Researcher: The target is a DUF3969 domain-containing protein from Bacillota.

Target sequence: MKLILEANEKVINERILAILELGLLTALSNNVISIEECEGYLFNPYIMKLLNKNKINTEIINIIHEGCELEDIQSLLPDKLTENIERLNKKCLKILEILEKPEFPIDKLIEKSK

Starting minibinder sequence: MLEYEFVSENNRLVIYFDDDDGVVIYVYQFGGEPIPFKRLGENIIRQLREEGADIDEVFEKLAKRAIIKFDKWREIFDRYLRRQ

Modeller: All structures and changes in binding discussed here are computed predictions, not laboratory measurements.

Researcher: What does p.Ile15Val do in the binder's second strand?

Modeller: It ranks higher than the starting design and becomes the reference. Neither isoleucine nor the smaller valine keeps a steady contact with the target. Elsewhere, binder Phe37 now rests against target His65, and binder Ile76 against target Asn44, so any benefit is presumably indirect.

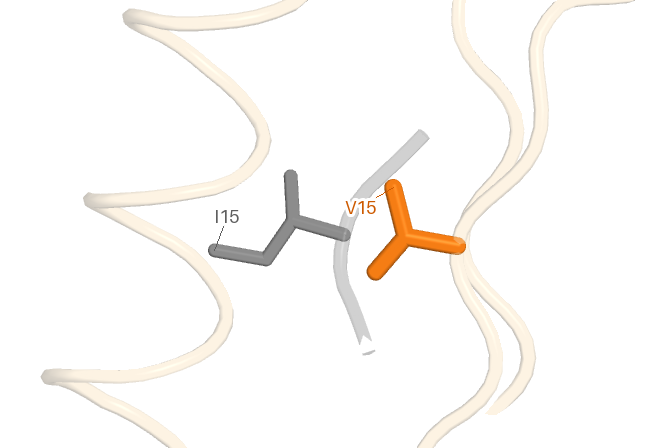
The p.Ile15Val site, with the old side chain gray and the new one orange; target residues, blue in close-ups, are too distant to appear here. Throughout, dashed lines are the polar contacts of just the one model drawn; a bond that most other predictions lack is treated as absent in the text.

Researcher: With Val15 in place, how does p.Ile44Arg fare in the first helix?

Modeller: It ranks far lower. Binder Ile44 packs against target Glu69 and Ile73, whereas the arginine mutant cannot be placed reliably on the target. Despite the acidic residues nearby, the site probably suits a compact hydrophobic side chain better than a long, charged one.

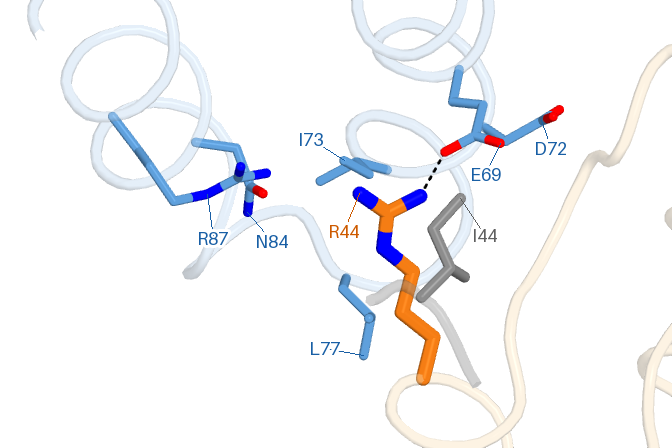
Close-up of p.Ile44Arg with target Glu69, Asp72, Ile73 and Leu77.

Researcher: And p.Gly41Asn, in the loop before that helix?

Modeller: That is computed to be unfavorable. The glycine only grazes target Glu69, while asparagine hydrogen bonds to it, and binder Lys69 gains salt bridges to target Glu39 and Glu71. However, binder Glu33, Gln47 and Leu48 lose their respective contacts with target Lys49, Asn84 and Leu76. Those losses may outweigh the new bonds.

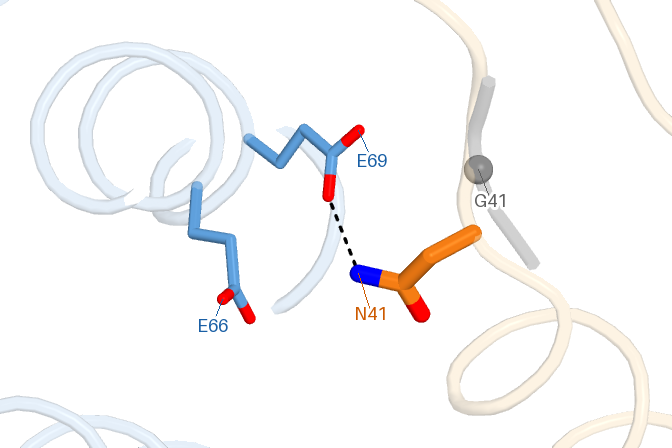
The p.Gly41Asn mutation beside target Glu66 and Glu69.

Researcher: What about p.Glu51Asp, which keeps the charge in the first helix?

Modeller: The mutant ranks lower. Binder Glu51 lightly touches target Leu77 and Lys80, and aspartate, one methylene shorter, retains only the brush with Leu77. Reduced reach toward the lysine is a plausible cause, though the binder also changes elsewhere: Glu33 loses its salt bridge and Lys69 switches acidic partners.

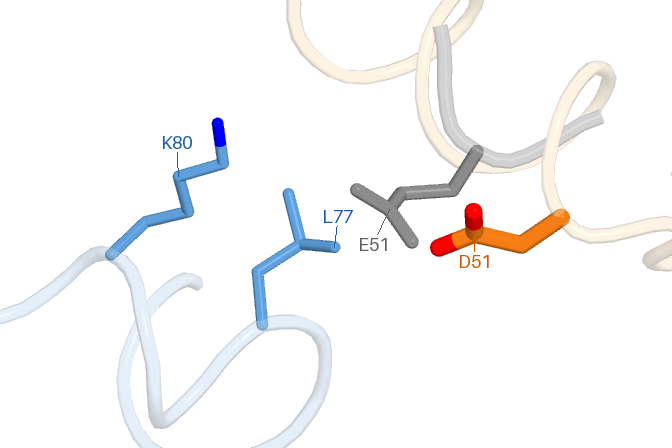
Target Leu77 and Lys80 around p.Glu51Asp.

Researcher: How does the loop mutation p.Glu33Pro compare?

Modeller: It ranks below the reference. Binder Glu33 forms a salt bridge with target Lys49, and with proline the binding pose becomes uncertain. Proline both removes the charge and restricts the backbone, and either could be responsible.

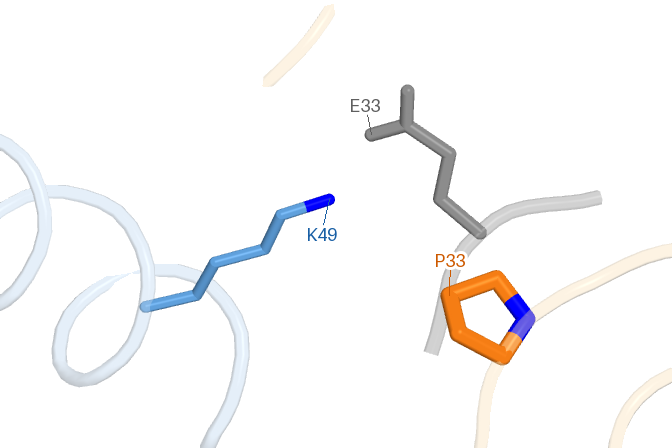
The p.Glu33Pro mutant laid onto the earlier design's pose, with target Lys49.

Researcher: In the second helix, what comes of p.Arg65Trp?

Modeller: The prediction is unfavorable. Binder Arg65 makes salt bridges to target Glu71 and Asp72, hydrogen bonds to Ser75, and lies against Ser75 and Leu76. The mutant has no dependable pose to inspect. Tryptophan offers bulk but no positive charge, which likely makes it a poor partner for this acidic patch.

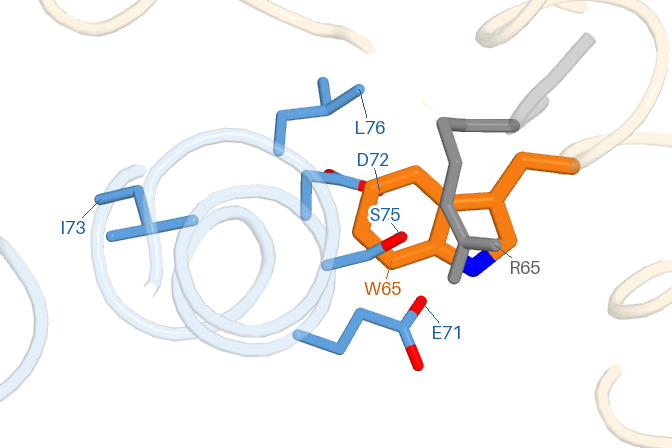
View of p.Arg65Trp with target Glu71, Asp72, Ser75 and Leu76.

Researcher: What happens with p.Leu48Tyr in the first helix?

Modeller: It ranks about level, so the reference keeps leucine. Both side chains pack against target Leu76 and Leu77. Tyrosine adds a hydrogen bond to the Leu76 backbone, and binder Phe77 picks up target Pro45. The leucine patch seems to accept a larger ring without rewarding it.

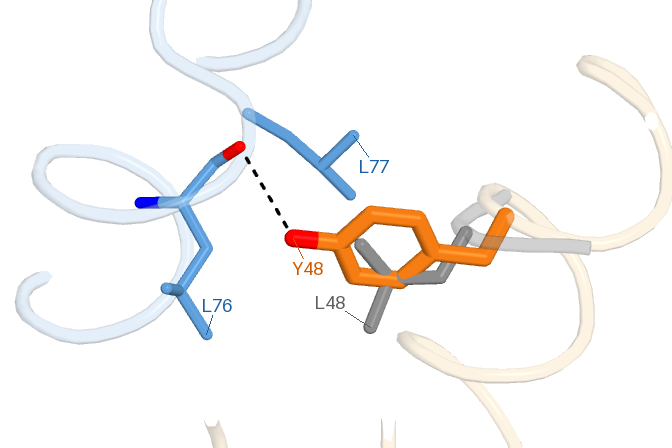
The p.Leu48Tyr mutation next to target Leu76 and Leu77.

Researcher: And p.Lys72Ile in the second helix?

Modeller: This one ranks lower. Binder Lys72 pairs with target Glu39 in a salt bridge that isoleucine cannot form, and the mutant's placement is unreliable. That suggests a positive charge is useful here.

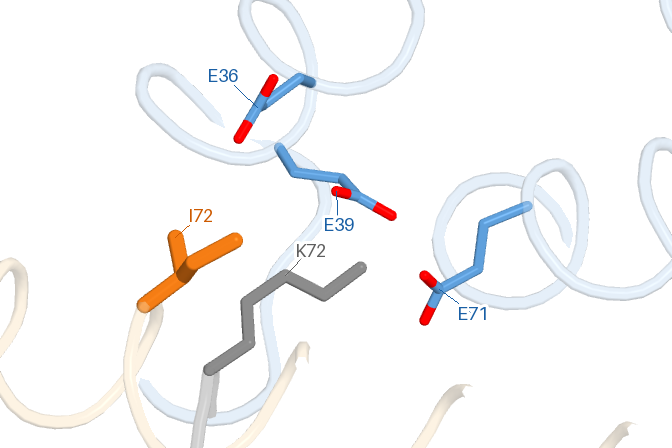
Close-up of p.Lys72Ile with target Glu36, Glu39 and Glu71.

Researcher: What is the effect of p.Gln84Asn at the binder's C terminus?

Modeller: It is computed to be unfavorable. Binder Gln84 makes only glancing contact with target Tyr46, yet shortening it leaves the complex without a trustworthy pose. So faint a contact does not explain the result.

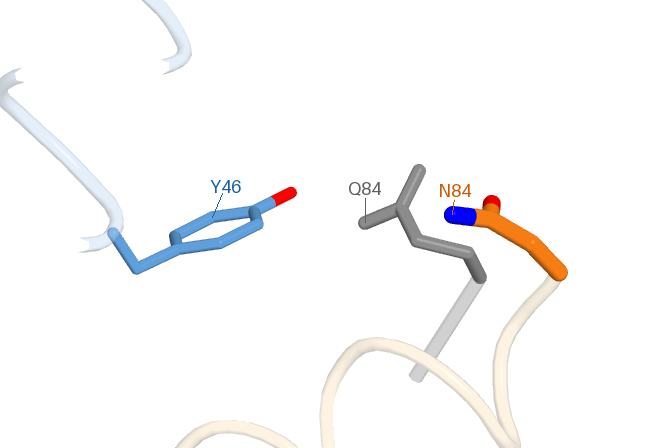
Target Tyr46 beside p.Gln84Asn.

Researcher: How does p.Leu40Asp do in the fourth strand?

Modeller: It ranks higher and is carried forward with Val15. Binder Leu40 leans on target His65, while aspartate has no stable target contact. Elsewhere, binder Arg65 gains packing against target Asp72 and binder Phe77 against target Pro45, though the bridge from binder Glu33 to target Lys49 goes. The gain may come from the second helix settling differently.

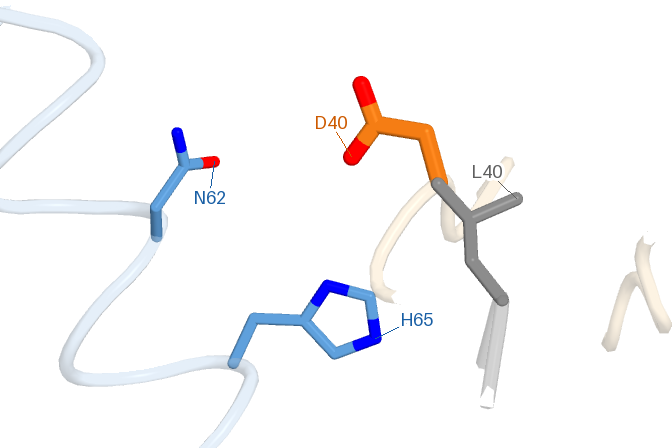
The p.Leu40Asp site with target Asn62 and His65.

Researcher: On that reference, what does the neighboring p.Gly41Lys do?

Modeller: The ranking is essentially unchanged, and glycine stays. Neither residue holds a steady target contact here, although binder Lys69 gains a salt bridge to target Glu71. Glycine does not appear indispensable, but neither lysine here nor asparagine in the earlier background improves on it.

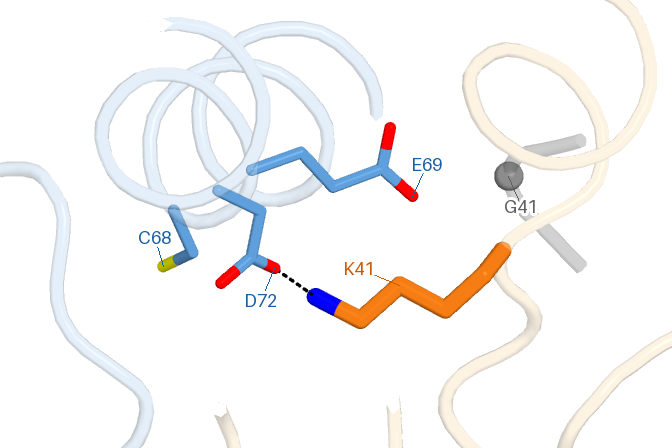
View of p.Gly41Lys, with the old binder laid onto the new pose, near target Cys68, Glu69 and Asp72.

Researcher: What about p.Asn43Ser, early in the first helix?

Modeller: It comes out about even and is not kept. Binder Asn43 hydrogen bonds to target Arg87, whereas the shorter serine merely skims target Glu69. That particular hydrogen bond apparently contributes little.

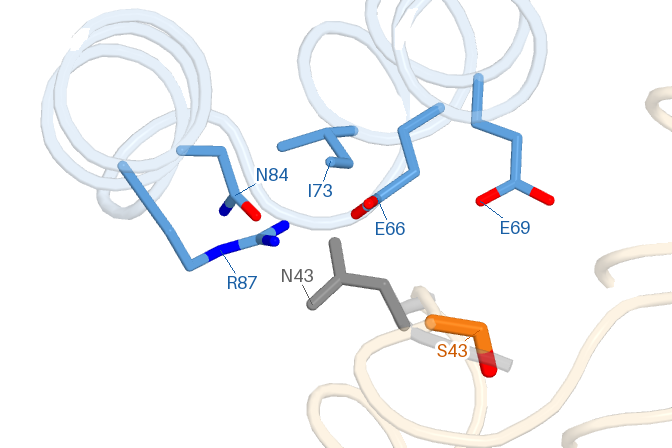
The p.Asn43Ser mutation with target Glu66, Glu69 and Arg87.

Researcher: How does p.Lys69Asn fare in the second helix?

Modeller: It is computed to be favorable and joins the reference. Binder Lys69 has a salt bridge to target Asp72 and a hydrogen bond to the backbone of target Cys68; asparagine instead hydrogen bonds to Asp72. Binder Lys72 gains a bridge to target Glu71, while binder Arg65 loses its own bridge to Glu71 and its hydrogen bond to target Ser75. A short, neutral residue may ease crowding between those positive neighbors while still engaging the acidic patch.

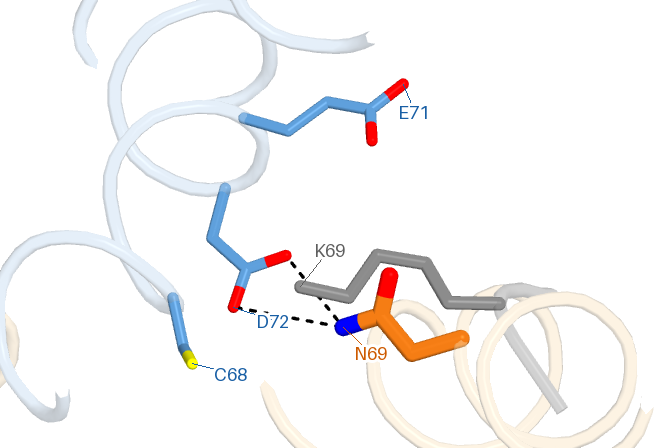
Target Cys68, Glu71 and Asp72 around p.Lys69Asn.

Researcher: Back in the first helix, what does p.Ile44Gly give?

Modeller: A much lower ranking. In this reference, binder Ile44 sits against target Asp72 and Ile73, and glycine manages only a faint touch on target Leu77. Binder Leu62 gains packing and binder Arg65 rearranges its contacts, evidently without compensating. Together with the arginine mutant, this suggests that the position needs hydrophobic bulk of a suitable size.

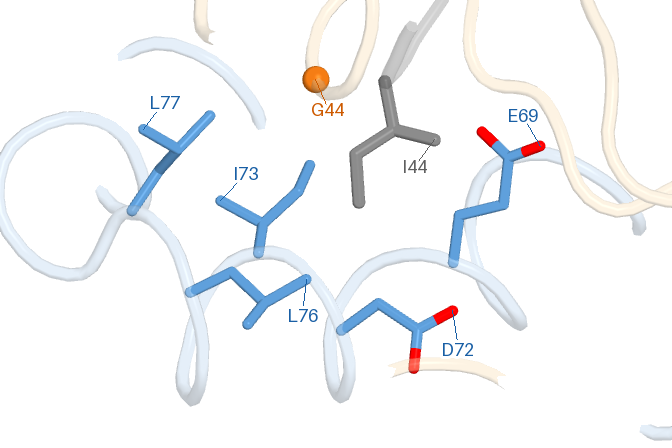
Close-up of p.Ile44Gly with target Asp72, Ile73, Leu76 and Leu77.

Researcher: And p.Gln47Met, one turn along that helix?

Modeller: There is no appreciable change in rank, so glutamine remains. Binder Gln47 hydrogen bonds to target Asn84, while methionine packs against target Ile73, Leu77 and Lys80. Nonpolar packing and the polar bond seem to be a roughly equal trade.

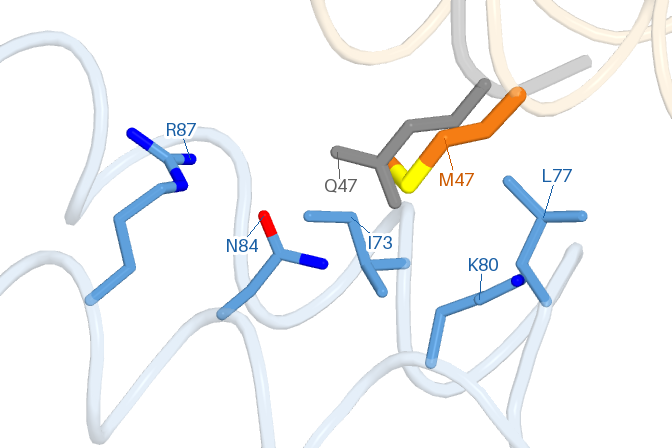
The p.Gln47Met site with target Ile73, Leu77, Lys80 and Asn84.

Researcher: What does p.Ile76Thr do in the second helix?

Modeller: It ranks lower. Both residues rest on target Asn44, and binder Gln84 even gains a hydrogen bond to target Tyr46. The smaller, more polar threonine may cover the surface less well, but the contacts themselves do not account for the drop.

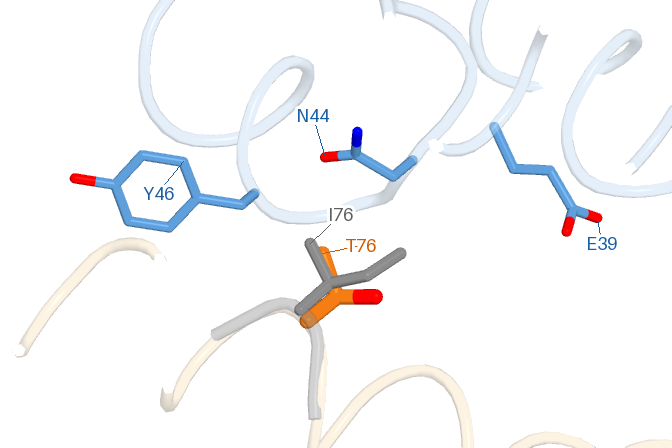
View of p.Ile76Thr with target Glu39, Asn44 and Tyr46.

Researcher: How does p.Glu51Asp behave on the current reference?

Modeller: Again it is computed to be unfavorable. Here binder Glu51 packs against target Leu77 and forms a salt bridge with target Lys80. Aspartate loses the bridge and scarcely reaches the leucine, although binder Gln84 gains its bond to target Tyr46. The same outcome in two backgrounds supports the idea that charge is not enough without sufficient length.

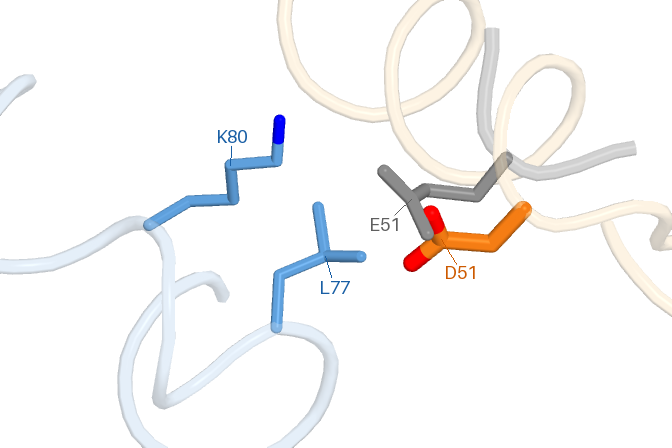
The p.Glu51Asp mutation beside target Leu77 and Lys80.

Researcher: What about p.Phe77Val in the second helix?

Modeller: That mutant ranks below the reference. The ring of binder Phe77 lies against target Pro45 and Tyr46, while valine just grazes Tyr46. Binder Ile35 picks up contact with target Pro45, but this apparently cannot replace a broad aromatic surface meeting two rings.

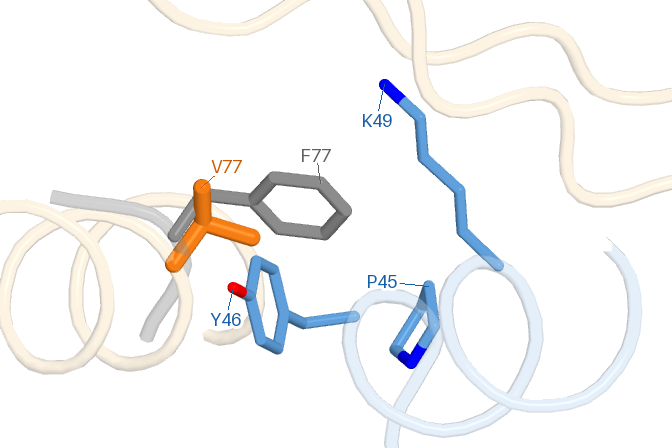
Target Pro45, Tyr46 and Lys49 around p.Phe77Val.

Researcher: How does p.Arg39Met compare, in the fourth strand?

Modeller: It ranks higher and becomes the reference. Binder Arg39 has only marginal contact with target His65, whereas methionine packs against target Pro45. Binder Asn43 also gains a hydrogen bond to target Glu69. A flexible, nonpolar side chain probably suits the proline's hydrocarbon ring better than a charged one.

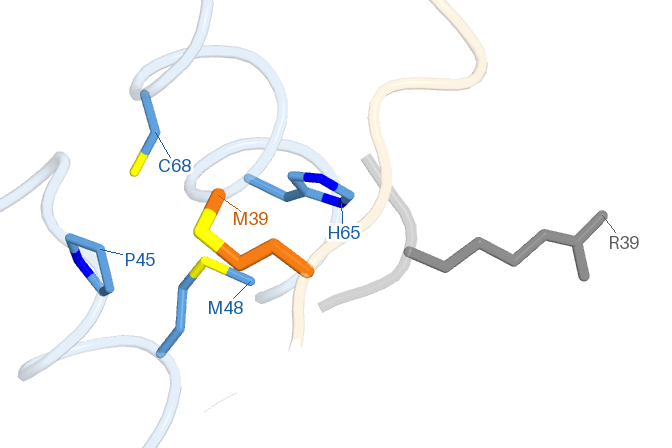
Close-up of p.Arg39Met with target Pro45, Met48, His65 and Cys68.

Researcher: Which design ranks highest overall?

Modeller: The one carrying p.Ile15Val/p.Arg39Met/p.Leu40Asp/p.Lys69Asn. It ranks far higher than the starting design, and its interface is predicted with confidence.

Final sequence: MLEYEFVSENNRLVVYFDDDDGVVIYVYQFGGEPIPFKMDGENIIRQLREEGADIDEVFEKLAKRAIINFDKWREIFDRYLRRQ

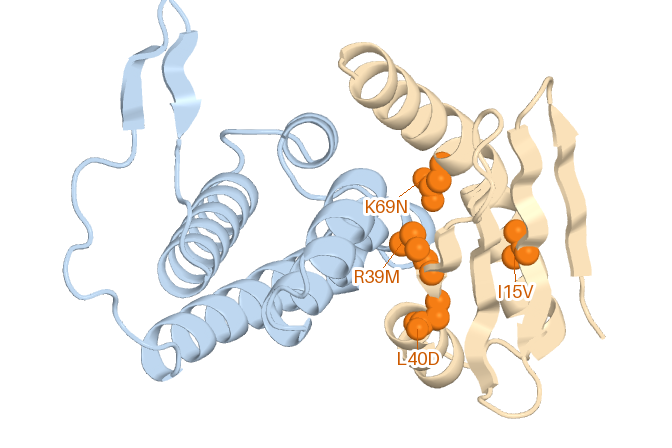
The whole final complex, with the target pale blue, the binder pale orange and side chains that differ from the start as orange spheres.

Researcher: What does this target want from a binder?

Modeller: The predictions favor hydrophobic cover over two areas. At target Ile73, Leu76 and Leu77, binder Ile44 and Leu48 supply it, with position 44 the most sensitive of those tried. Around target Asn44, Pro45 and Tyr46, they favor methionine at binder position 39, isoleucine at 76 and an aromatic ring at 77. Binder Phe37, Trp73 and Tyr80 also pack there, though no mutant tests them.

Facing target Glu39, Glu71 and Asp72, the favored arrangement is positive Arg65 and Lys72 on the binder with a neutral Asn69 between them. Target Lys49 and Lys80 are met by binder Glu33 and Glu51. Binder Val15 and Asp40 are favored too, probably indirectly, although the Asp40 backbone hydrogen bonds to target His65 in the final complex. Binder positions 43, 47 and 48 tolerate the alternatives tried without gaining from them.

On the binder, the predictions argue against arginine or glycine at 44, hydrophobic replacements at 65 and 72, proline at 33, asparagine at 41, and smaller side chains at 51, 76, 77 and 84. An added hydrogen bond alone is a poor guide to predicted binding, so each mutation is best judged by what the whole interface gains and loses.